The target was a BspA family leucine-rich repeat surface protein from Blautia wexlerae, possibly a single domain of it: MYILTSEELTELICPFDTSKVTDMYGMFSMLPKLTSLDLSTFNTSKVKDMGDMFEDSYNLTRLKLGAKFVFVGSNYHLPRGTWYASDGTAYTSNGYSCTIPNNKADTYIRK

The starting design was a 78-residue minibinder: DDFKDRAEFLIKVLEFYELLQEAKSKEEVEKLIKEYEEFIEEFLEKYKKKNKRAEKWKSFFKLVAEQFRFRIEEFENQ

Predicted starting complex, target first:
């Protein structure tokens, strides 16, 4: 995980243990240059607040999720559009919440 | 602007996380925690008056703080 400058914060790989985390409010908000986010180690089983998690990160087009990731609430602001799973299955985000399945390890690409 | 401040904050927090990975003892982790918490308090106080949205920055710094706690537990269980 190497980041040189704020202008180069386009891809973020987050190898963190989140098993005890309860608050993900705004966690990846306000990162307009971010295009790729790897949250494959994230366990959201104890998360109570996921509001605005992706707010204003409007260039995010690649999202990798793990088997313990559950979307919490309806206001996390995943960028609006169609998100395709690795097998081509289409899911949608309306800009507030999404239909990407919970508890399924995969990489989703917005086209 | 707010986006540059957000990115700068994230970069500094990630630098502390990298230092945590290099720590070789519980005592090194405890020293890093104190430095990290002082940095976070100073940085957030600076932006508290400037940027109401700085509250959203707390979740990430708390996530990283939890990584320090896990690291301490690892050393204690040796």
């Amino acid at each position: 995980m190497y980041i040189l400058t704020s202008e180069e914060l386009t891809e973020l790989i987050c190898p963190f243990d989140t098993s005890k985390v309860t608050d993900m409010y705004g966690m990846f908000s306000m990162l307009p240059k971010l295009t790729s986010l790897d949250l494959s180690t994230f366990n959201t089983s104890k998360v109570k607040d996921m509001g605005d998690m992706f707010e204003d990160s409007y260039n995010l087009t690649r999202l990798k999720l793990g088997a313990k990731f559950v979307f919490v609430g309806s206001n996390y602001h995943l960028p609006r559009g169609t998100w395709y799973a690795s097998d081509g299955t289409a899911y949608t985000s309306n800009g507030y919440s999404c239909t990407i399945p919970n508890n399924k390890a995969d990489t989703y690409i917005r086209k | 602007d707010d986006f540059k401040d957000r990115a700068e904050f994230l970069i500094k927090v990630l630098e502390f996380y990298e230092l945590l990975q290099e720590a070789k003892s519980k005592e090194e982790v405890e020293k890093l925690i104190k430095e990290y918490e002082e940095f976070i308090e100073e940085f957030l106080e600076k932006y508290k008056k400037k940027n109401k949205r700085a509250e959203k920055w707390k979740s990430f710094f708390k996530l990283v703080a939890e990584q320090f706690r896990f690291r301490i537990e690892e050393f204690e269980n040796q």

The site lay mostly in loops near the target's N-terminus, where hydrophobic residues such as Leu9, Phe16, Met27, Met30 and Leu31 were bordered by acidic ones, including Asp17, Asp52, Glu55 and Asp56. The binder met this surface with helices 1 and 3. All structures and binding effects described here were computed, and none was measured. Each step mutated the template, the best design so far, and was compared with it.

The first step was I11S/Q67R. Binder Ile11 had packed on target Thr5, while Gln67 had rested on target Phe16 and hydrogen-bonded to the Asp17 backbone. Predicted affinity decreased sharply. Ser11 found a hydrogen bond to the backbone of target Leu4, but Arg67 made no lasting contact, and binder Val64 lost target Phe16. A looser hold by helix 3 may have been responsible.

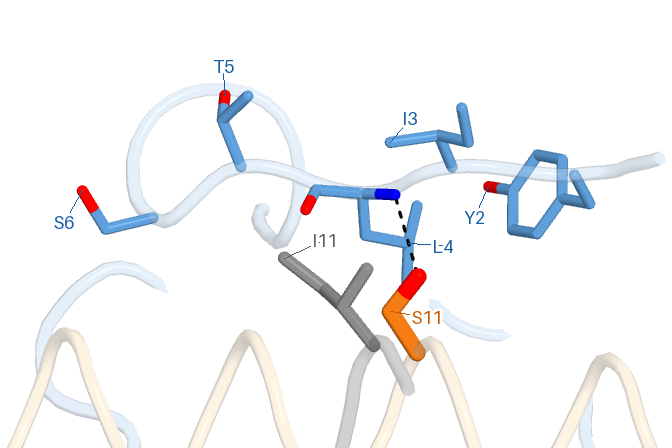
I11S near target Leu4 and Thr5, with the old side chain in gray, the new one in orange and target residues in blue. Throughout, dashed lines are the polar contacts of just the one model drawn; the description keeps to bonds found in a majority of the models.

In F3V/Y17M, both mutations replaced aromatic residues of helix 1. Phe3 had covered target Met30, Pro32 and Asp56, and Tyr17 had lain against target Pro15 and Phe16. By the model, this design was far less likely to bind. It could not be placed reliably on the target, so any explanation is tentative, but the rings may have anchored opposite ends of the helix's contact surface.

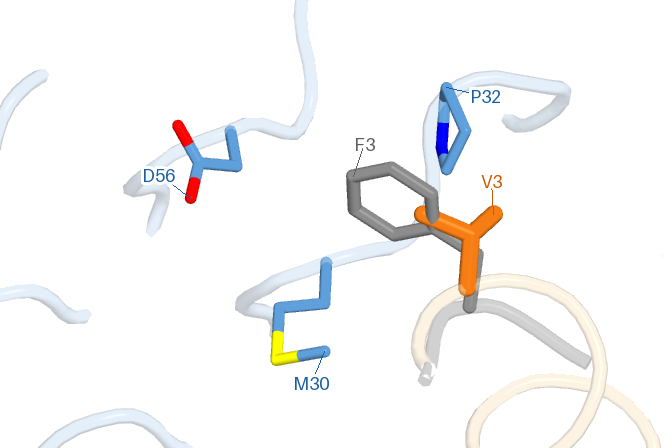
F3V with target Met30, Pro32 and Asp56.

R6W/K62I followed. Binder Arg6 had hydrogen-bonded to the backbone of target Gly26, Met27 and Ser29 and packed on Met30 and Leu31, whereas Lys62 had only grazed target Asp23. The pair was predicted to weaken binding greatly. Trp6 retained only target Leu31, Ile62 had no stable partner, and the salt bridge from binder Arg53 to target Asp56 disappeared. Arginine can donate hydrogen bonds to several carbonyls at once, which an indole probably could not reproduce.

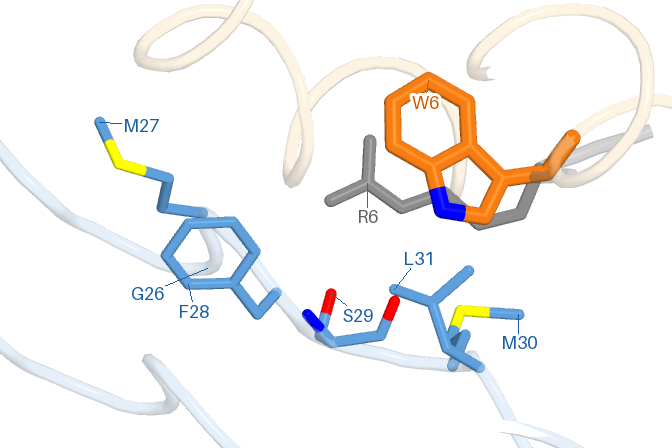
R6W beside the target loop from Gly26 to Leu31.

R53Y/S59M/L63M altered helix 3. Arg53 had packed on target Met30 and paired with Asp56. Ser59 had touched target Asp23 and Met24 and hydrogen-bonded to the Tyr25 backbone, and Leu63 had contacted target Phe16, Thr18 and Met27. Predicted affinity decreased. Tyr53 kept only target Met30, Met59 kept only Asp23, and Met63 lay on Phe16 and Val21. The nonpolar contacts apparently did not make up for the lost salt bridge and hydrogen bond.

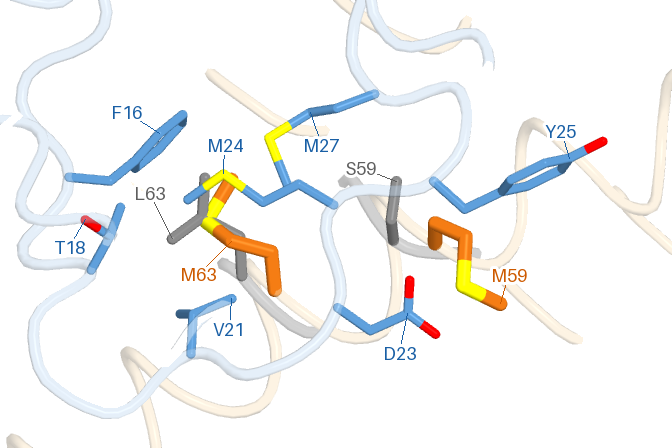
L63M and S59M with target Phe16, Val21, Asp23, Tyr25 and Met27.

The next step was D2E/I11V/F60Q. Binder Asp2 had touched target Met30, Ile11 had touched Thr5, and Phe60 had packed among target Phe16, Met27 and Phe28. The model made binding less likely. Glu2 and Val11 preserved their contacts, with Val11 adding target Leu4. Gln60 packed on target Met27 and hydrogen-bonded to its backbone but left both phenylalanines. Putting an amide in this hydrophobic cluster was the most plausible cost.

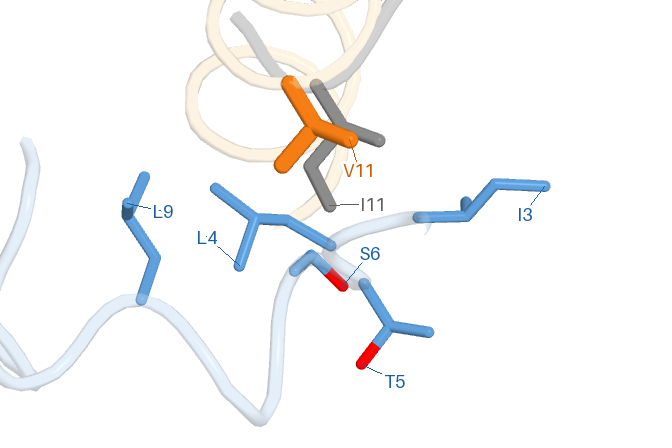
I11V with target Leu4, Thr5 and Ser6.

R6Q/E18D shortened Arg6, the binder's link to the backbone of the target's Gly26–Ser29 loop, and Glu18, which had brushed target Met1. A large decrease in affinity was predicted. Gln6 still packed on target Met30 and Leu31 but hydrogen-bonded only to Ser29, while Asp18 gained packing and a hydrogen bond with target Tyr2. Because the packing at position 6 survived, the result pointed toward arginine's charge and wider hydrogen bonding.

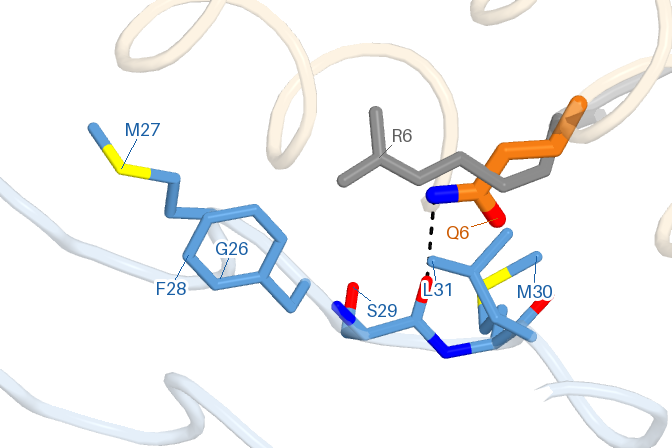
R6Q with target Gly26, Met27, Ser29, Met30 and Leu31.

D2E/Q67Y revisited binder Asp2, on target Met30, and Gln67, on target Phe16 and the Asp17 backbone. These mutations were predicted to weaken binding substantially. Glu2 stayed on target Met30, but Tyr67 scarcely reached Asp17, and binder Phe70 lost its contact with that residue. Like arginine earlier, tyrosine may have been too large to take over the glutamine's backbone hydrogen bond.

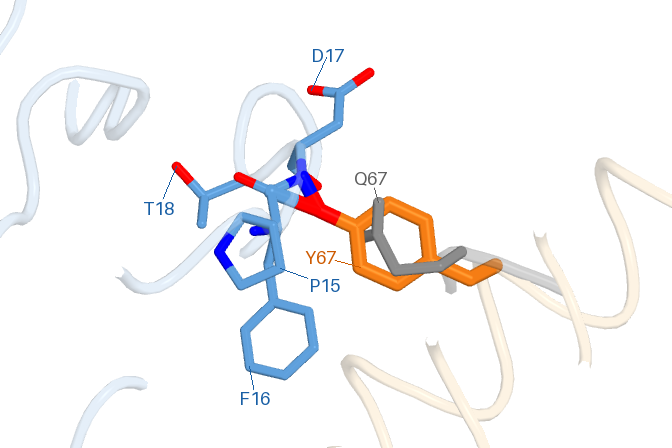
Q67Y with target Pro15, Phe16, Asp17 and Thr18.

A7E introduced a charge where binder Ala7 had rested on target Ser6. Predicted affinity was essentially unchanged, and the mutation was not kept. Glu7 formed a salt bridge with target Lys33, while binder Asp2, Ile11 and Tyr17 lost contact with target Met30, Thr5 and Pro15, respectively. The gain and the losses may have cancelled.

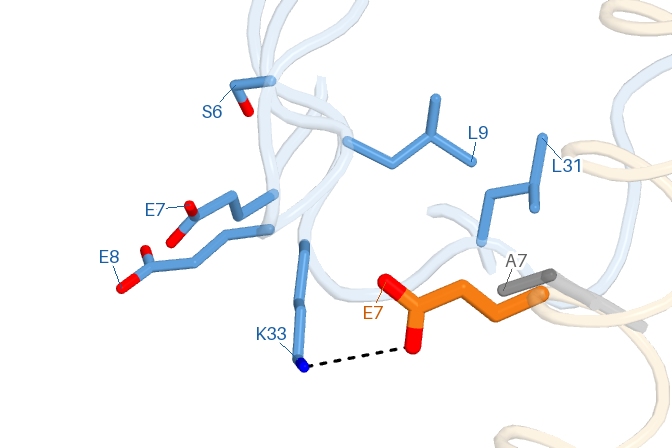
A7E with target Ser6, Leu9 and Lys33.

F3L/Y17L placed leucines where binder Phe3 had covered target Met30, Pro32 and Asp56, and where Tyr17 had met Pro15 and Phe16. Binding became much less likely in the model. Leu3 no longer reached target Asp56, and Leu17 exchanged Pro15 for Tyr2. Binder Arg6 also lost target Met30 and its hydrogen bond to Gly26. Together with F3V/Y17M, this suggested that at least one position needed a broad ring and that hydrophobicity alone was insufficient.

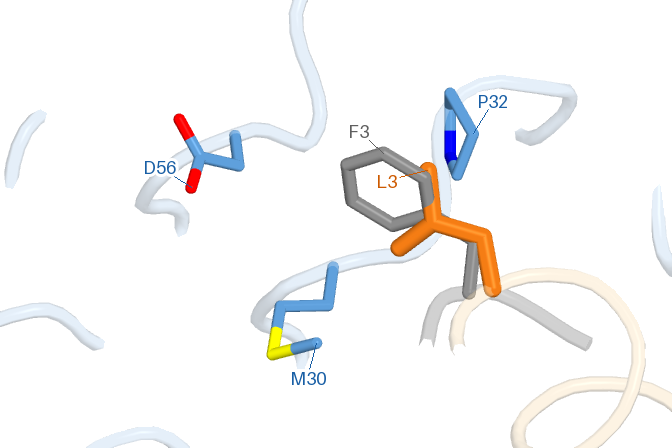
F3L with target Met30, Pro32 and Asp56.

L63V trimmed the helix 3 leucine that had packed on target Phe16, Thr18 and Met27. It was predicted to strengthen binding and became part of the template. Val63 kept target Phe16 and Met27 and traded Thr18 for the more hydrophobic Val21. Met63 had also reached that valine, though without Met27, so the benefit probably came from a compact side chain fitting the whole patch.

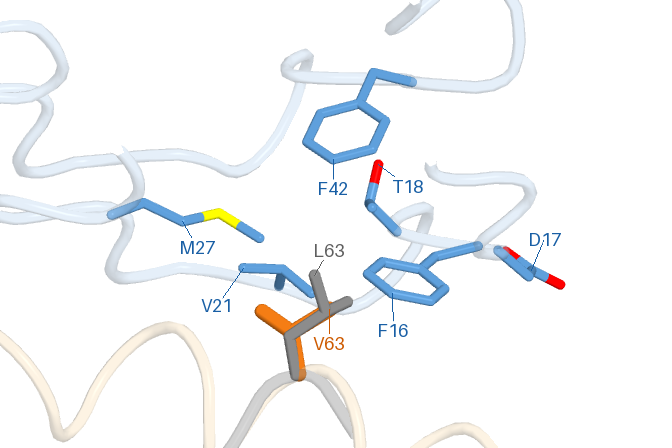
L63V with target Phe16, Thr18, Val21 and Met27.

R6A/E18K/S59A was applied to this template. Binder Arg6 had held the target's Gly26–Leu31 loop, Glu18 had lightly touched target Tyr2, and Ser59 had packed on target Met24 and hydrogen-bonded to the Tyr25 backbone. Predicted affinity decreased steeply. Ala6 touched only target Met30, Lys18 packed on Ile3, and Ala59 lay against Asp23 and Met24. Neither alanine side chain could hydrogen-bond to the target backbone, a likely source of the decline.

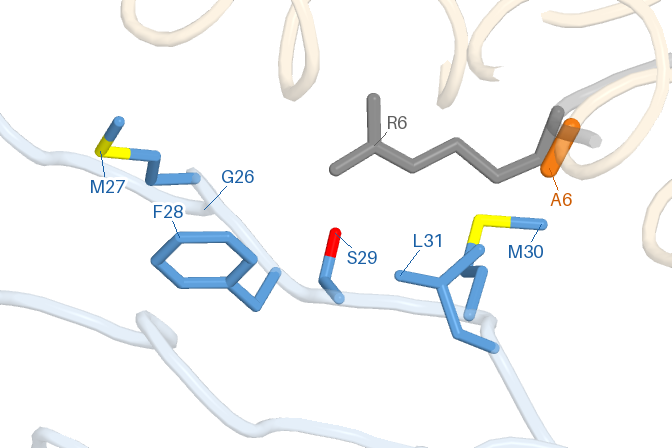
R6A beside target residues Gly26 through Leu31.

D2Y/L10Q changed binder Asp2, by then only marginally in contact with target Met30, and Leu10, which had packed on target Leu31. The design was much less likely to bind, by the model. Tyr2 of the binder packed on target Met30, while Gln10 left Leu31 for Leu9. A polar amide was probably ill suited to these leucine surroundings, although the tyrosine could also have contributed.

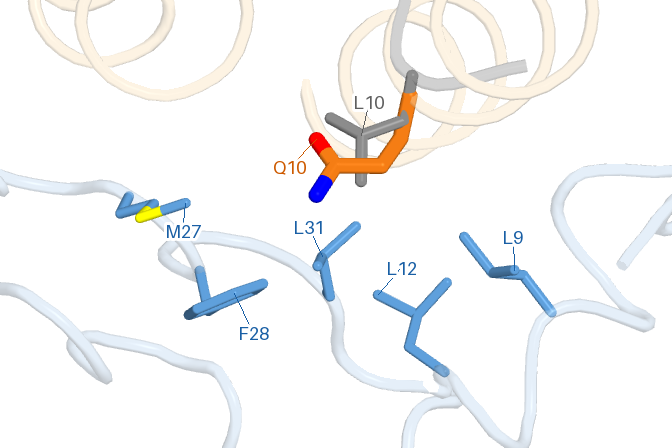
L10Q with target Leu9, Leu12 and Leu31.

R6S/R53I replaced the binder arginines flanking target Met30, of which Arg6 had bonded to the loop backbone and Arg53 had paired with target Asp56. The step was predicted to weaken binding. Ser6 retained only target Met30, and Ile53 hardly touched it. The missing polar interactions were the likely cause, though the contacts did not explain why the penalty was milder than in the earlier Arg6 steps.

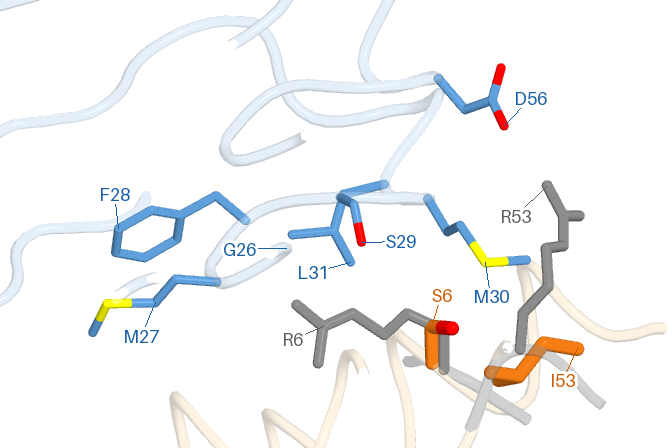
R6S and R53I with the target's Gly26–Leu31 loop and Asp56.

L14M/E66L involved binder Leu14, which had skimmed target Leu4 and Leu12, and Glu66, which had no persistent target contact. Predicted affinity increased, and both mutations joined the template. Met14 packed on target Leu12 and Phe16, while Leu66 just reached Val21. Elsewhere, binder Glu15 met target Met1, Tyr17 hydrogen-bonded to the target Pro15 backbone, and Phe60 reached target Cys14. The flexible methionine may have filled a hydrophobic gap, but removing a negative charge near an acidic surface could also have helped.

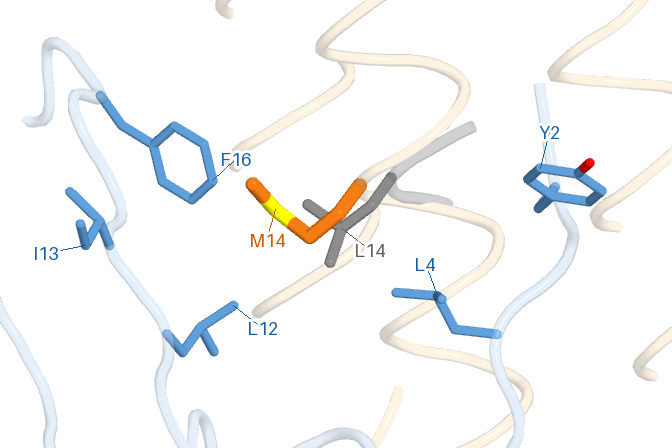
L14M with target Leu4, Leu12 and Phe16.

K12A shortened a binder lysine that had packed on target Ile3. The model indicated little change in binding, and the template was left as it was. Ala12 made no consistent contact, and binder Glu15 lost target Met1. These peripheral contacts appeared to contribute little.

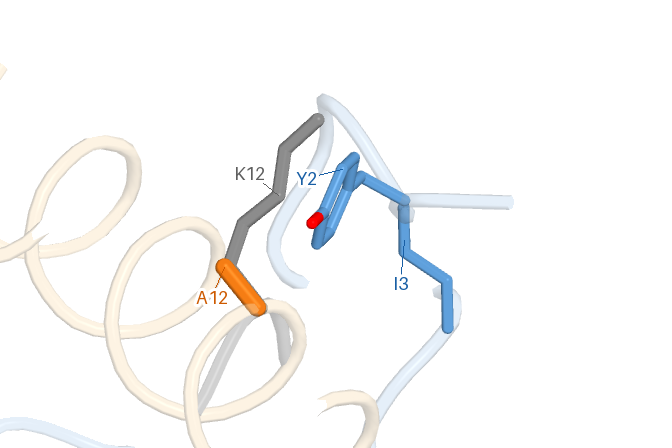
K12A with target Tyr2 and Ile3.

In A7E/L10V/F39E, binder Ala7 had touched target Ser6, Leu10 had packed on target Leu31, and Phe39, in helix 2, had lain outside the interface. The combination was predicted to strengthen binding and was adopted. Glu7 again paired with target Lys33, but now also packed on Glu8 and Leu9 and hydrogen-bonded to the Leu9 backbone. Val10 contacted target Leu9, Leu12 and Leu31, while Glu39 remained out of contact. Binder Asp2 lost target Met30, and Phe60 lost target Cys14. Since A7E alone had been neutral on an earlier template, the smaller valine may have let helix 1 settle into a better fit, but the individual contributions were not separated.

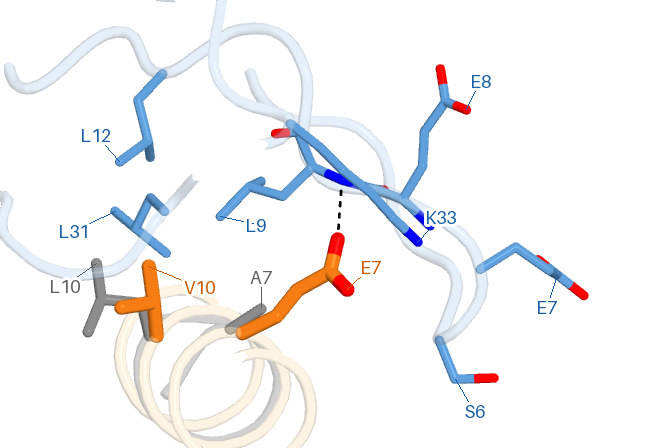
A7E and L10V with target Glu8, Leu9, Leu12, Leu31 and Lys33.

The best design carried A7E/L10V/L14M/F39E/L63V/E66L. Its predicted affinity was far higher than that of the starting design, and its interface was modelled with confidence. Its sequence was: DDFKDREEFVIKVMEFYELLQEAKSKEEVEKLIKEYEEEIEEFLEKYKKKNKRAEKWKSFFKVVALQFRFRIEEFENQ

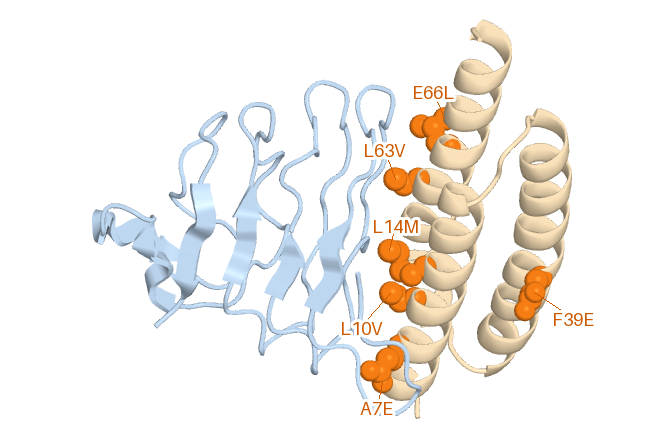
The final complex, with the target in pale blue, the binder in pale orange and side chains that differ from the start as orange spheres.

Overall, the predictions favored a closely fitted hydrophobic center. This comprised binder Phe60 against target Phe16, Met27 and Phe28, compact valines at binder positions 10 and 63, and a flexible Met14 against target Leu12 and Phe16, with aromatic Phe3 and Tyr17 along helix 1. Only the valine at position 63 was shown to improve predicted binding on its own.

Around that center, the predictions favored polar side chains matched to the target's backbone and charges: Arg6 for the Gly26–Ser29 loop, Ser59 for Tyr25, Gln67 for Asp17 and Arg53 for Asp56. Binder Glu7 complemented target Lys33 but accompanied a gain only in combination. Binder Lys56, paired with target Asp52 and Glu55, belonged to the interface but was never varied, and the same was true of Val64 and Phe70. The predictions argued against replacing Arg6, losing the rings at positions 3 and 17 together, placing amides at 10 or 60, or enlarging 59 or 67, although each of these changes was tested only alongside others.